Scientist: Which surface of the target does the binder cover?

Colleague: A mostly helical face, with its neighboring loops, on a MarR-family DNA-binding transcriptional regulator from Hyphomicrobiales. It mixes aromatic and aliphatic side chains with lysines and arginines.

Scientist: The target's sequence is: MSDSAGGAHAPMALDNRPLKDIETGRGMLEDQETVGPFEHKTDWPYYWITRVSARYISEMEKLLKPAGLDVPRWRVLHCLREHGALGVSEISEYCILKLNTTTKIVQRMTLDELVTTRSSPMDGRVTEVHLTRKGEEAAVRAAQFAQTIFDRTFSDFEQDEIAQINGLLKRVFEKLG

The starting design, a 66-residue minibinder, is: QRSPLQEAFEAYLRFMFRLFRKDGQAGSPEAEEFFEETKAFPKLQYGWDEEELESLDEIYREFLRQ

Here is the predicted structure of the unmutated complex.
Amino acid sequence: MSDSAGGAHAPMALDNRPLKDIETGRGMLEDQETVGPFEHKTDWPYYWITRVSARYISEMEKLLKPAGLDVPRWRVLHCLREHGALGVSEISEYCILKLNTTTKIVQRMTLDELVTTRSSPMDGRVTEVHLTRKGEEAAVRAAQFAQTIFDRTFSDFEQDEIAQINGLLKRVFEKLG
Amino acid sequence: QRSPLQEAFEAYLRFMFRLFRKDGQAGSPEAEEFFEETKAFPKLQYGWDEEELESLDEIYREFLRQ
């Protein structure tokens, strides 16, 4: 069983439970392996978090592919647009990609003229990756795809609901660190 | 050989497959959809190769055999 927050504590005594049930040892319910809030897969927030994440990435891939991109290239484009020129190892860290995978992606993006590489003026052993004009245009296009998915997904949400989702997810993120 | 991220995905899949089985959904279209979505994420997001993805495929095959 995972060390997730879902398994971190025994079922809490509920204030609304009859004292008789508590004193008699919760016979029938305690004989079940389903005690607590996680009786079904849909009760687990991680079930929804992972599925939402996977669907978003799959929807982005559907928009990216006809444009000659894919999710890894999109992530590298976004990273370079946000931070400017970066070494390959920095891209690897920001994008949470293996270094050899990042190198292959950058090589392919170079062949596609989305980026150029050059030695760092500060350290000739470091290879810096720079967006080209074509790469910047691709990054803008990918951002428009992401905006399209966001607008469709959240078109009937209120601002406060989006803020609540962000707040709850940030709290979970901080607890996992 | 296996990264902490691979181990976490594998553990997550095994845990969720137990819940699918508890709900009577082993071998169901719903379980297959869940697996395919879960597998697609590290493939697309993290660029996992065939060897990394094969470990997930084996967990799904074990789930189907139970």

How do they fit together?

Colleague: The binder's first helix lies along the target's K41, W44 and Y47. Its second runs past target R51, R55 and I57, and its third reaches target K98. All structures and binding changes here are computed by a prediction model, not measured. Each candidate adds mutations to the template, the best binder so far.

Scientist: Do R18M and E52V reduce the binder's affinity for the target?

Colleague: Yes, they reduce predicted affinity, and the starting design stays the template. E52, in helix 3, forms a salt bridge with the target's K98, which valine cannot do. R18, in helix 1, has no consistent partner. Losing the charge pair may matter, but the candidate cannot be placed reliably on the target.

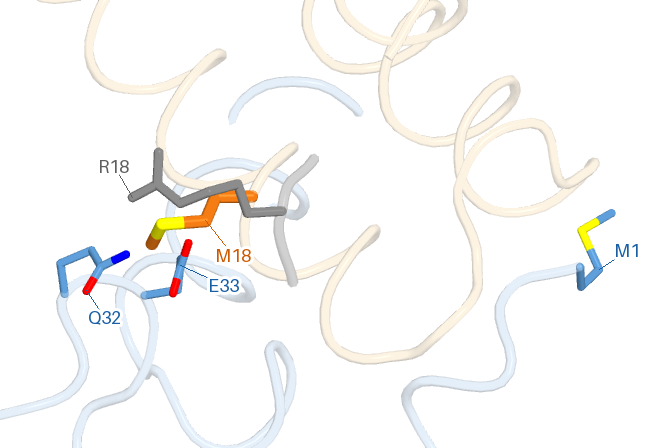
R18M near target M1, Q32 and E33, with the old side chain gray, the new one orange and target residues blue. Dashes in these pictures mark polar contacts in a single prediction; the text goes by what most predictions agree on, which may be fewer bonds.

Scientist: With Y12D and D23E, both in helix 1, does the binder become less sticky?

Colleague: No, it is predicted to be about equally sticky, so the template stands. The pose shifts, and D12 loses the tyrosine's hydrogen bonds to target T50 and the Y46 backbone. E23 keeps the salt bridge with target K41 and trades a hydrogen bond to target H40 for one to K41's backbone. A loss and a gain may be cancelling.

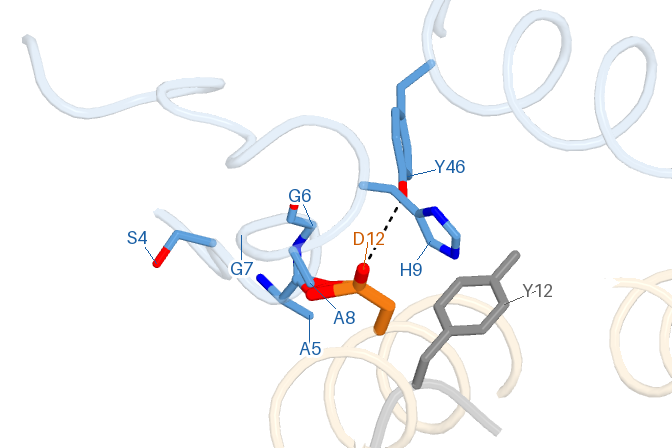
Y12D with target A8, H9 and Y46.

Scientist: Would Y12Q with L44Y make a stronger or weaker binder?

Colleague: Weaker, by prediction, and neither is kept. In the template, Y12 hydrogen-bonds to the target, while L44 in helix 2 rests against target I57, E61 and V71. Glutamine removes a ring at one site and tyrosine might crowd the other, though no dependable pose emerges to show either effect.

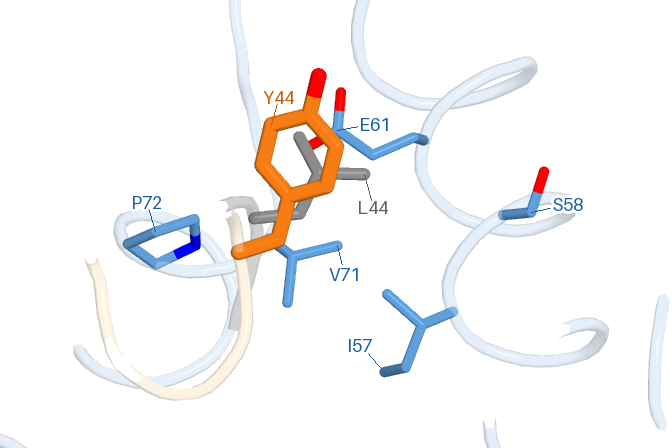
L44Y with target I57, E61 and V71.

Scientist: Does pairing D23E with F41I reduce affinity?

Colleague: No, it raises predicted affinity greatly, and this becomes the template. Glutamate, a carbon longer than aspartate, again reaches the backbone of target K41 while keeping the salt bridge, and it leans on target H40. In helix 2, F41 covers target S53, A54 and I57, whereas the smaller I41 settles on T50 and A54. The binder's M16 also gains target W44. Better reach and a snugger fit could both contribute.

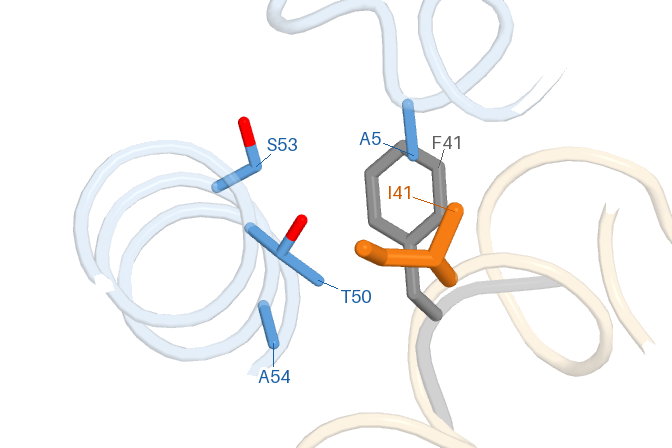
F41I with target T50, S53 and A54, the old binder laid onto the new pose.

Scientist: Is the binder less sticky with P4Y, F34W and E37Y?

Colleague: Yes, far less sticky in the prediction, so all are dropped. P4, in helix 1, has no regular contact. In helix 2, F34 lies against target Y47 and R51, and E37 forms salt bridges with target R51 and R55. Removing that acid while adding bulky rings plausibly spoils the patch, but the new arrangement is uncertain.

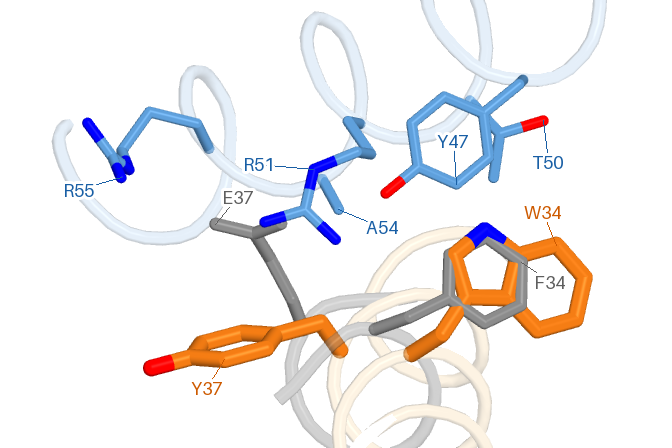
E37Y and F34W with target Y47, R51 and R55.

Scientist: Would you call the Y12Q and E37S candidate stronger or weaker?

Colleague: Weaker, as modelled, and the template holds. Q12 meets target M12 in place of Y46 and T50, while the short, neutral S37 loses the arginine salt bridges. The pose shifts and the binder's E33 pairs with target R51, apparently without making up for the losses.

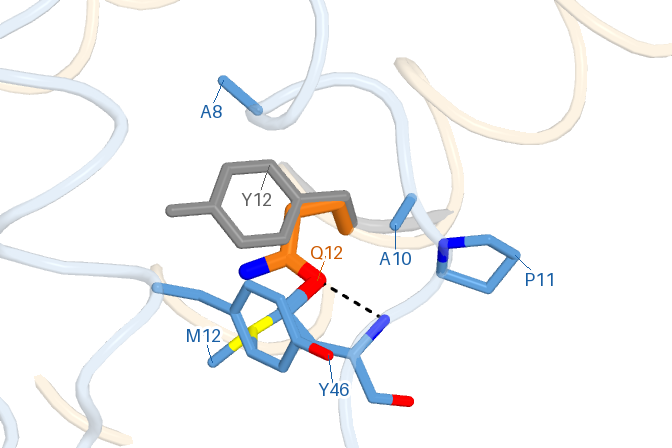
Y12Q with target M12 and Y46, the old binder laid onto the new pose.

Scientist: Do P4S and E23Y lower affinity?

Colleague: Yes, predicted affinity falls sharply, and neither carries forward. No trustworthy pose results. Since P4 has no steady partner, the likelier cause is position 23, where tyrosine cannot supply the negative charge that pairs with target K41.

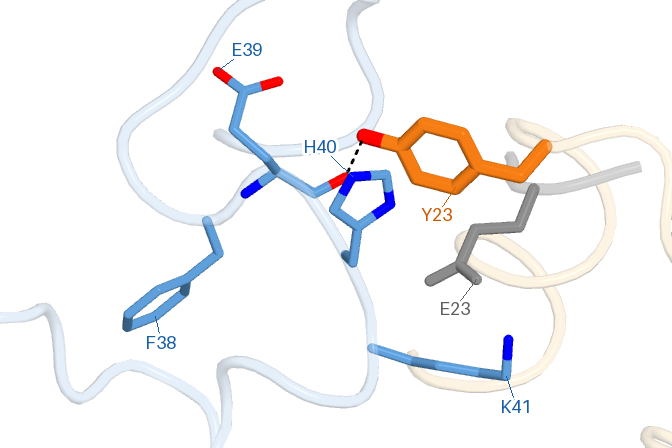
E23Y with target E39, H40 and K41.

Scientist: With F9I, E37S and G47N, does the binder lose stickiness?

Colleague: Yes, it is expected to be much less sticky, so the template is unchanged. Position 9 in helix 1 has no stable contact either way. N47, in the loop after helix 2, gains packing against target P72 and T101. But S37 again gives up the salt bridges, and in the shifted pose F34 leaves target R51 and L44 leaves target V71. The missing acid is a recurring suspect.

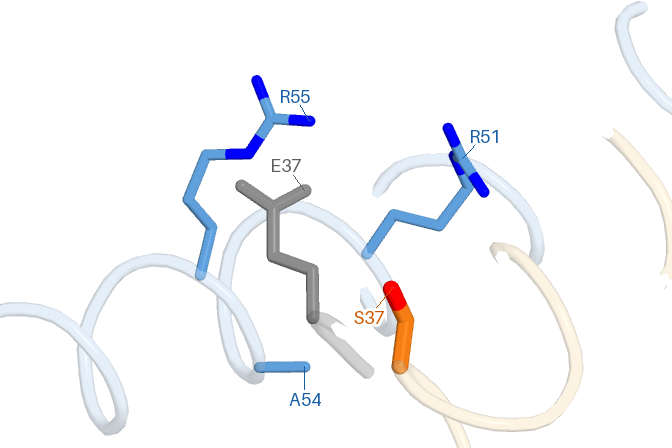
E37S with target R51, A54 and R55.

Scientist: If R18A and T38V are made, is the binder stronger or weaker?

Colleague: Stronger, by prediction, and it becomes the template. R18 only grazes target E33 and V35, so alanine sacrifices little. In helix 2, V38 sits against target T50 just as threonine does, with a methyl replacing the hydroxyl, which may suit a sheltered spot. E37 gains packing against target R51, while M16 loses target W44. Neither mutation can be credited alone.

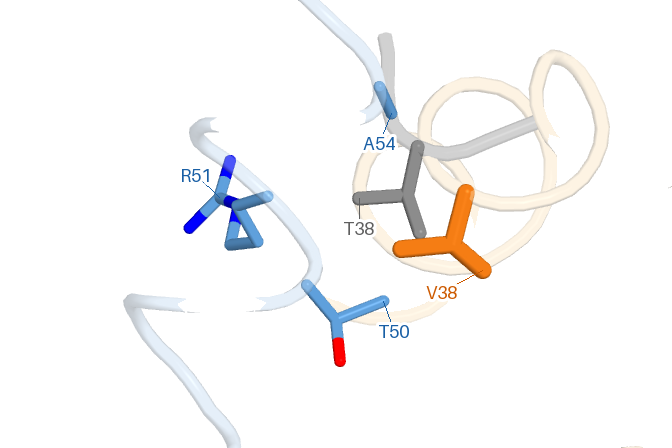
T38V with target T50, R51 and A54.

Scientist: Do E33T, F34W and I41Q, all in helix 2, reduce affinity?

Colleague: Yes, modelled affinity drops steeply, and they are set aside. T33 loses a faint contact with the target's arginines, while W34 still meets target Y47 and R51. Q41 hydrogen-bonds to target S53 in place of packing against T50 and A54, and F20 loses target Y47. A polar bond may be poor compensation for nonpolar packing, though the other mutations could share the blame.

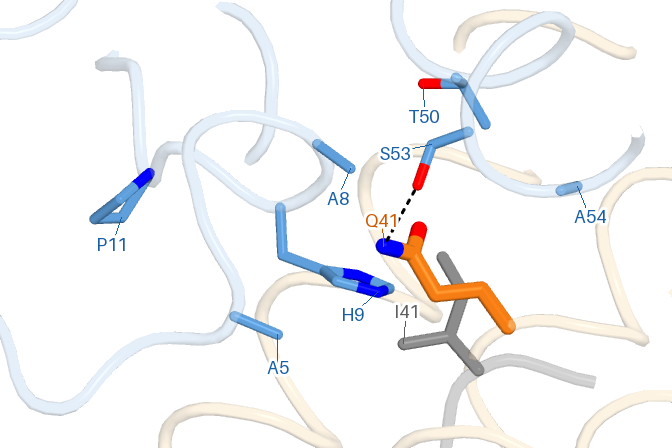
I41Q with target T50, S53 and A54.

Scientist: Does the binder become less sticky with F15V and E52L?

Colleague: Yes, less sticky in the model, so the template stays. V15, in helix 1, still touches target W44, but offers less surface than an aromatic ring. L52 merely brushes target K98, without the salt bridge. Either loss could account for the decline.

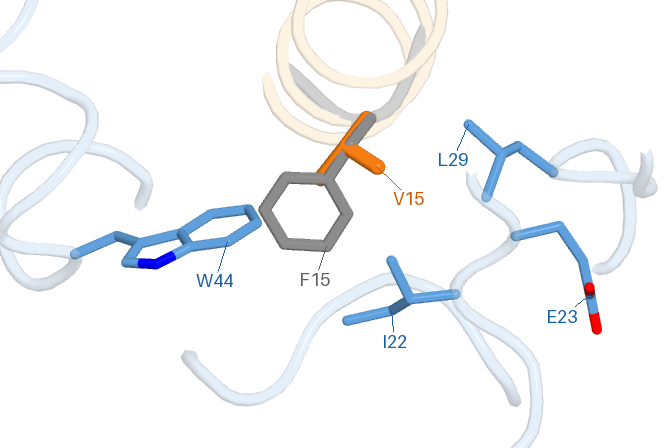
F15V with target L29 and W44, the old binder laid onto the new pose.

Scientist: Stronger or weaker with E23D and E50D?

Colleague: Predicted binding is weaker, and both glutamates stay. D23 keeps the salt bridge with target K41 and hydrogen-bonds to target H40, but loses the bond to K41's backbone and the packing on both residues. Position 50, in helix 3, has no steady contact in either form. That suggests length matters at position 23 as well as charge.

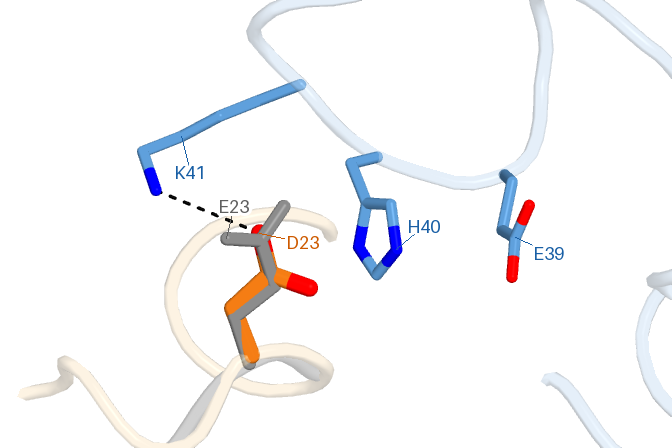
E23D with target H40 and K41, the old binder laid onto the new pose.

Scientist: Does K22R with E37S reduce affinity?

Colleague: Yes, it reduces computed affinity greatly, and neither is retained. Position 22, in helix 1, only skims the target with either side chain. S37 loses the salt bridges and packing with target R51 and R55, the pose moves, and L44 slips off target V71. Every candidate carrying E37S so far fares worse, which points toward a need for the acid.

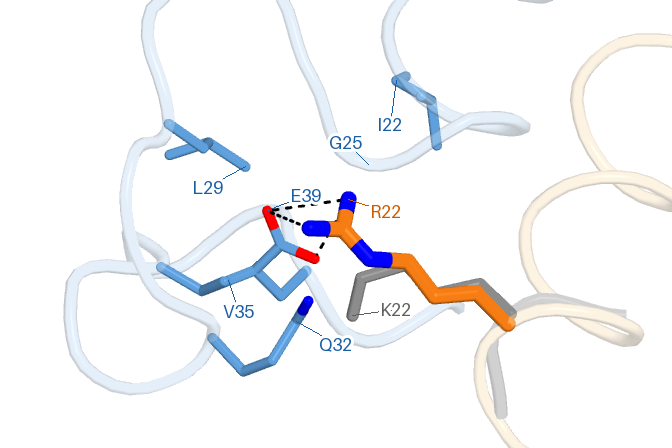
K22R with target L29, V35 and E39, the old binder laid onto the new pose.

Scientist: With F20W, E37D and G47V, is the binder less sticky?

Colleague: No, it is predicted to be stickier, and this is the new template. W20, in helix 1, presents a larger ring to the same target residues, K41 and Y47. D37 preserves the salt bridges with target R51 and R55, so charge seems more important than length there. V47 nestles against target P72 and T101, where glycine makes little contact. M16 gains target K41, while I41 loses target T50. Added nonpolar surface may explain the gain, but no mutation is isolated.

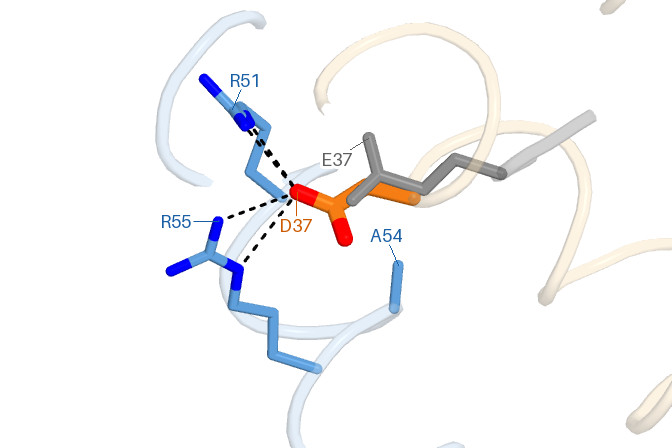
E37D with target R51, A54 and R55.

Scientist: Would K22A with E23S give a stronger or weaker binder?

Colleague: A weaker one, as predicted, leaving the template in place. A22 gives up only a glancing touch on target E39. S23 hardly reaches target K41, losing the salt bridge and backbone hydrogen bond, and the pose shifts. Serine's short, uncharged side chain is the more probable cause.

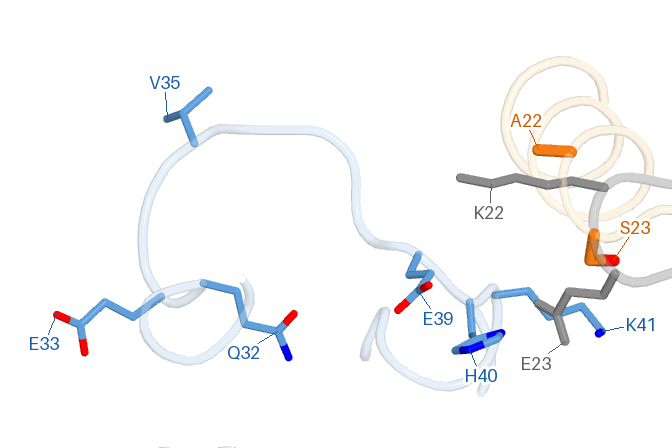
E23S and K22A with target E39, H40 and K41.

Scientist: Do A8T, F15Y and E23D, all in helix 1, lower affinity?

Colleague: Yes, expected affinity falls, and none is adopted. The binder's position 8 has almost no contact to lose. Y15 stays on target W44 but exchanges target V35 for G36. D23 again misses the backbone of target K41, and M16 loses that lysine too. This fits a preference for glutamate, although the tyrosine's hydroxyl may also cost something.

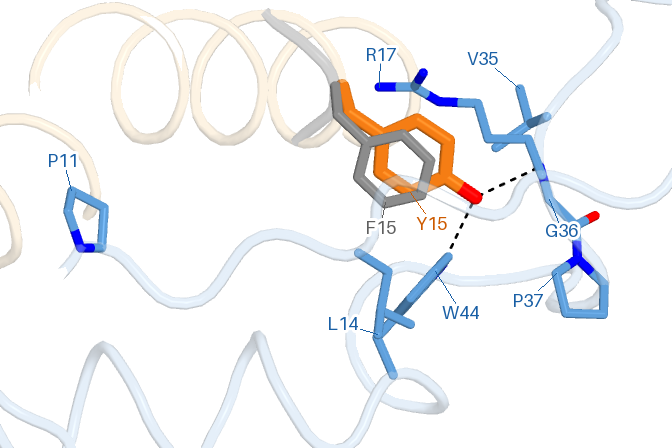
F15Y with target V35, G36 and W44.

Scientist: Is the binder less sticky with K22Y, E23R and Q45N?

Colleague: Yes, far less sticky by prediction, and the template remains. K22 has only a marginal contact, but E23R puts a positive charge where an acid pairs with target K41, so repulsion is plausible. Q45, in helix 2, lies against target R75 and hydrogen-bonds to it through its own backbone; the shorter asparagine might pack less well. Without a credible pose, these remain inferences.

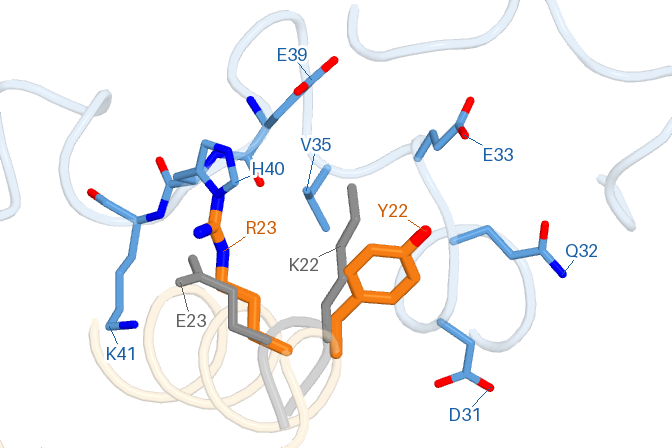
E23R and K22Y with target E39, H40 and K41, the variant laid onto the earlier design's pose.

Scientist: Which design comes out best overall?

Colleague: The one combining D23E and F41I, then R18A and T38V, then F20W, E37D and G47V. It is predicted to bind far better than the start, with a confidently modelled interface.

Its sequence is: QRSPLQEAFEAYLRFMFALWRKEGQAGSPEAEEFFEDVKAIPKLQYVWDEEELESLDEIYREFLRQ

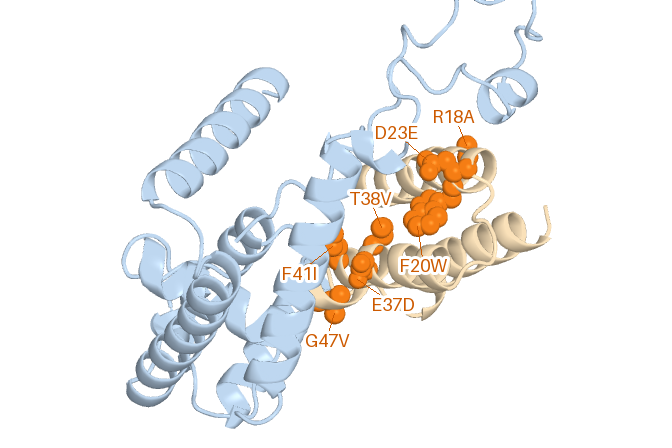
The whole final complex, with the target pale blue, the binder pale orange and side chains that differ from the start as orange spheres.

Scientist: So what does this target want from a binder?

Colleague: The predictions favor acids facing its basic residues. At binder position 23 they favor glutamate, which reaches both the charge and the backbone of target K41. At 37, either acid pairs with target R51 and R55, and E52 supplies a partner for target K98.

Around those charges, they favor aromatic and nonpolar packing: Y12 on target Y46 and T50, F15 on target W44, and M16, W20 and F34 around target Y47. Aliphatic side chains suit the rest, with V38 on target T50, I41 on target A54 and I57, L44 on target I57 and V71, and V47 on target P72 and T101.

They disfavor candidates that shorten, neutralize or reverse the acid at 23, remove the charge at 37 or 52, put glutamine at 41, or enlarge 34 or 44. Because the mutations come in groups, the best-supported preferences are the recurring ones: glutamate at 23 and a negative charge at 37.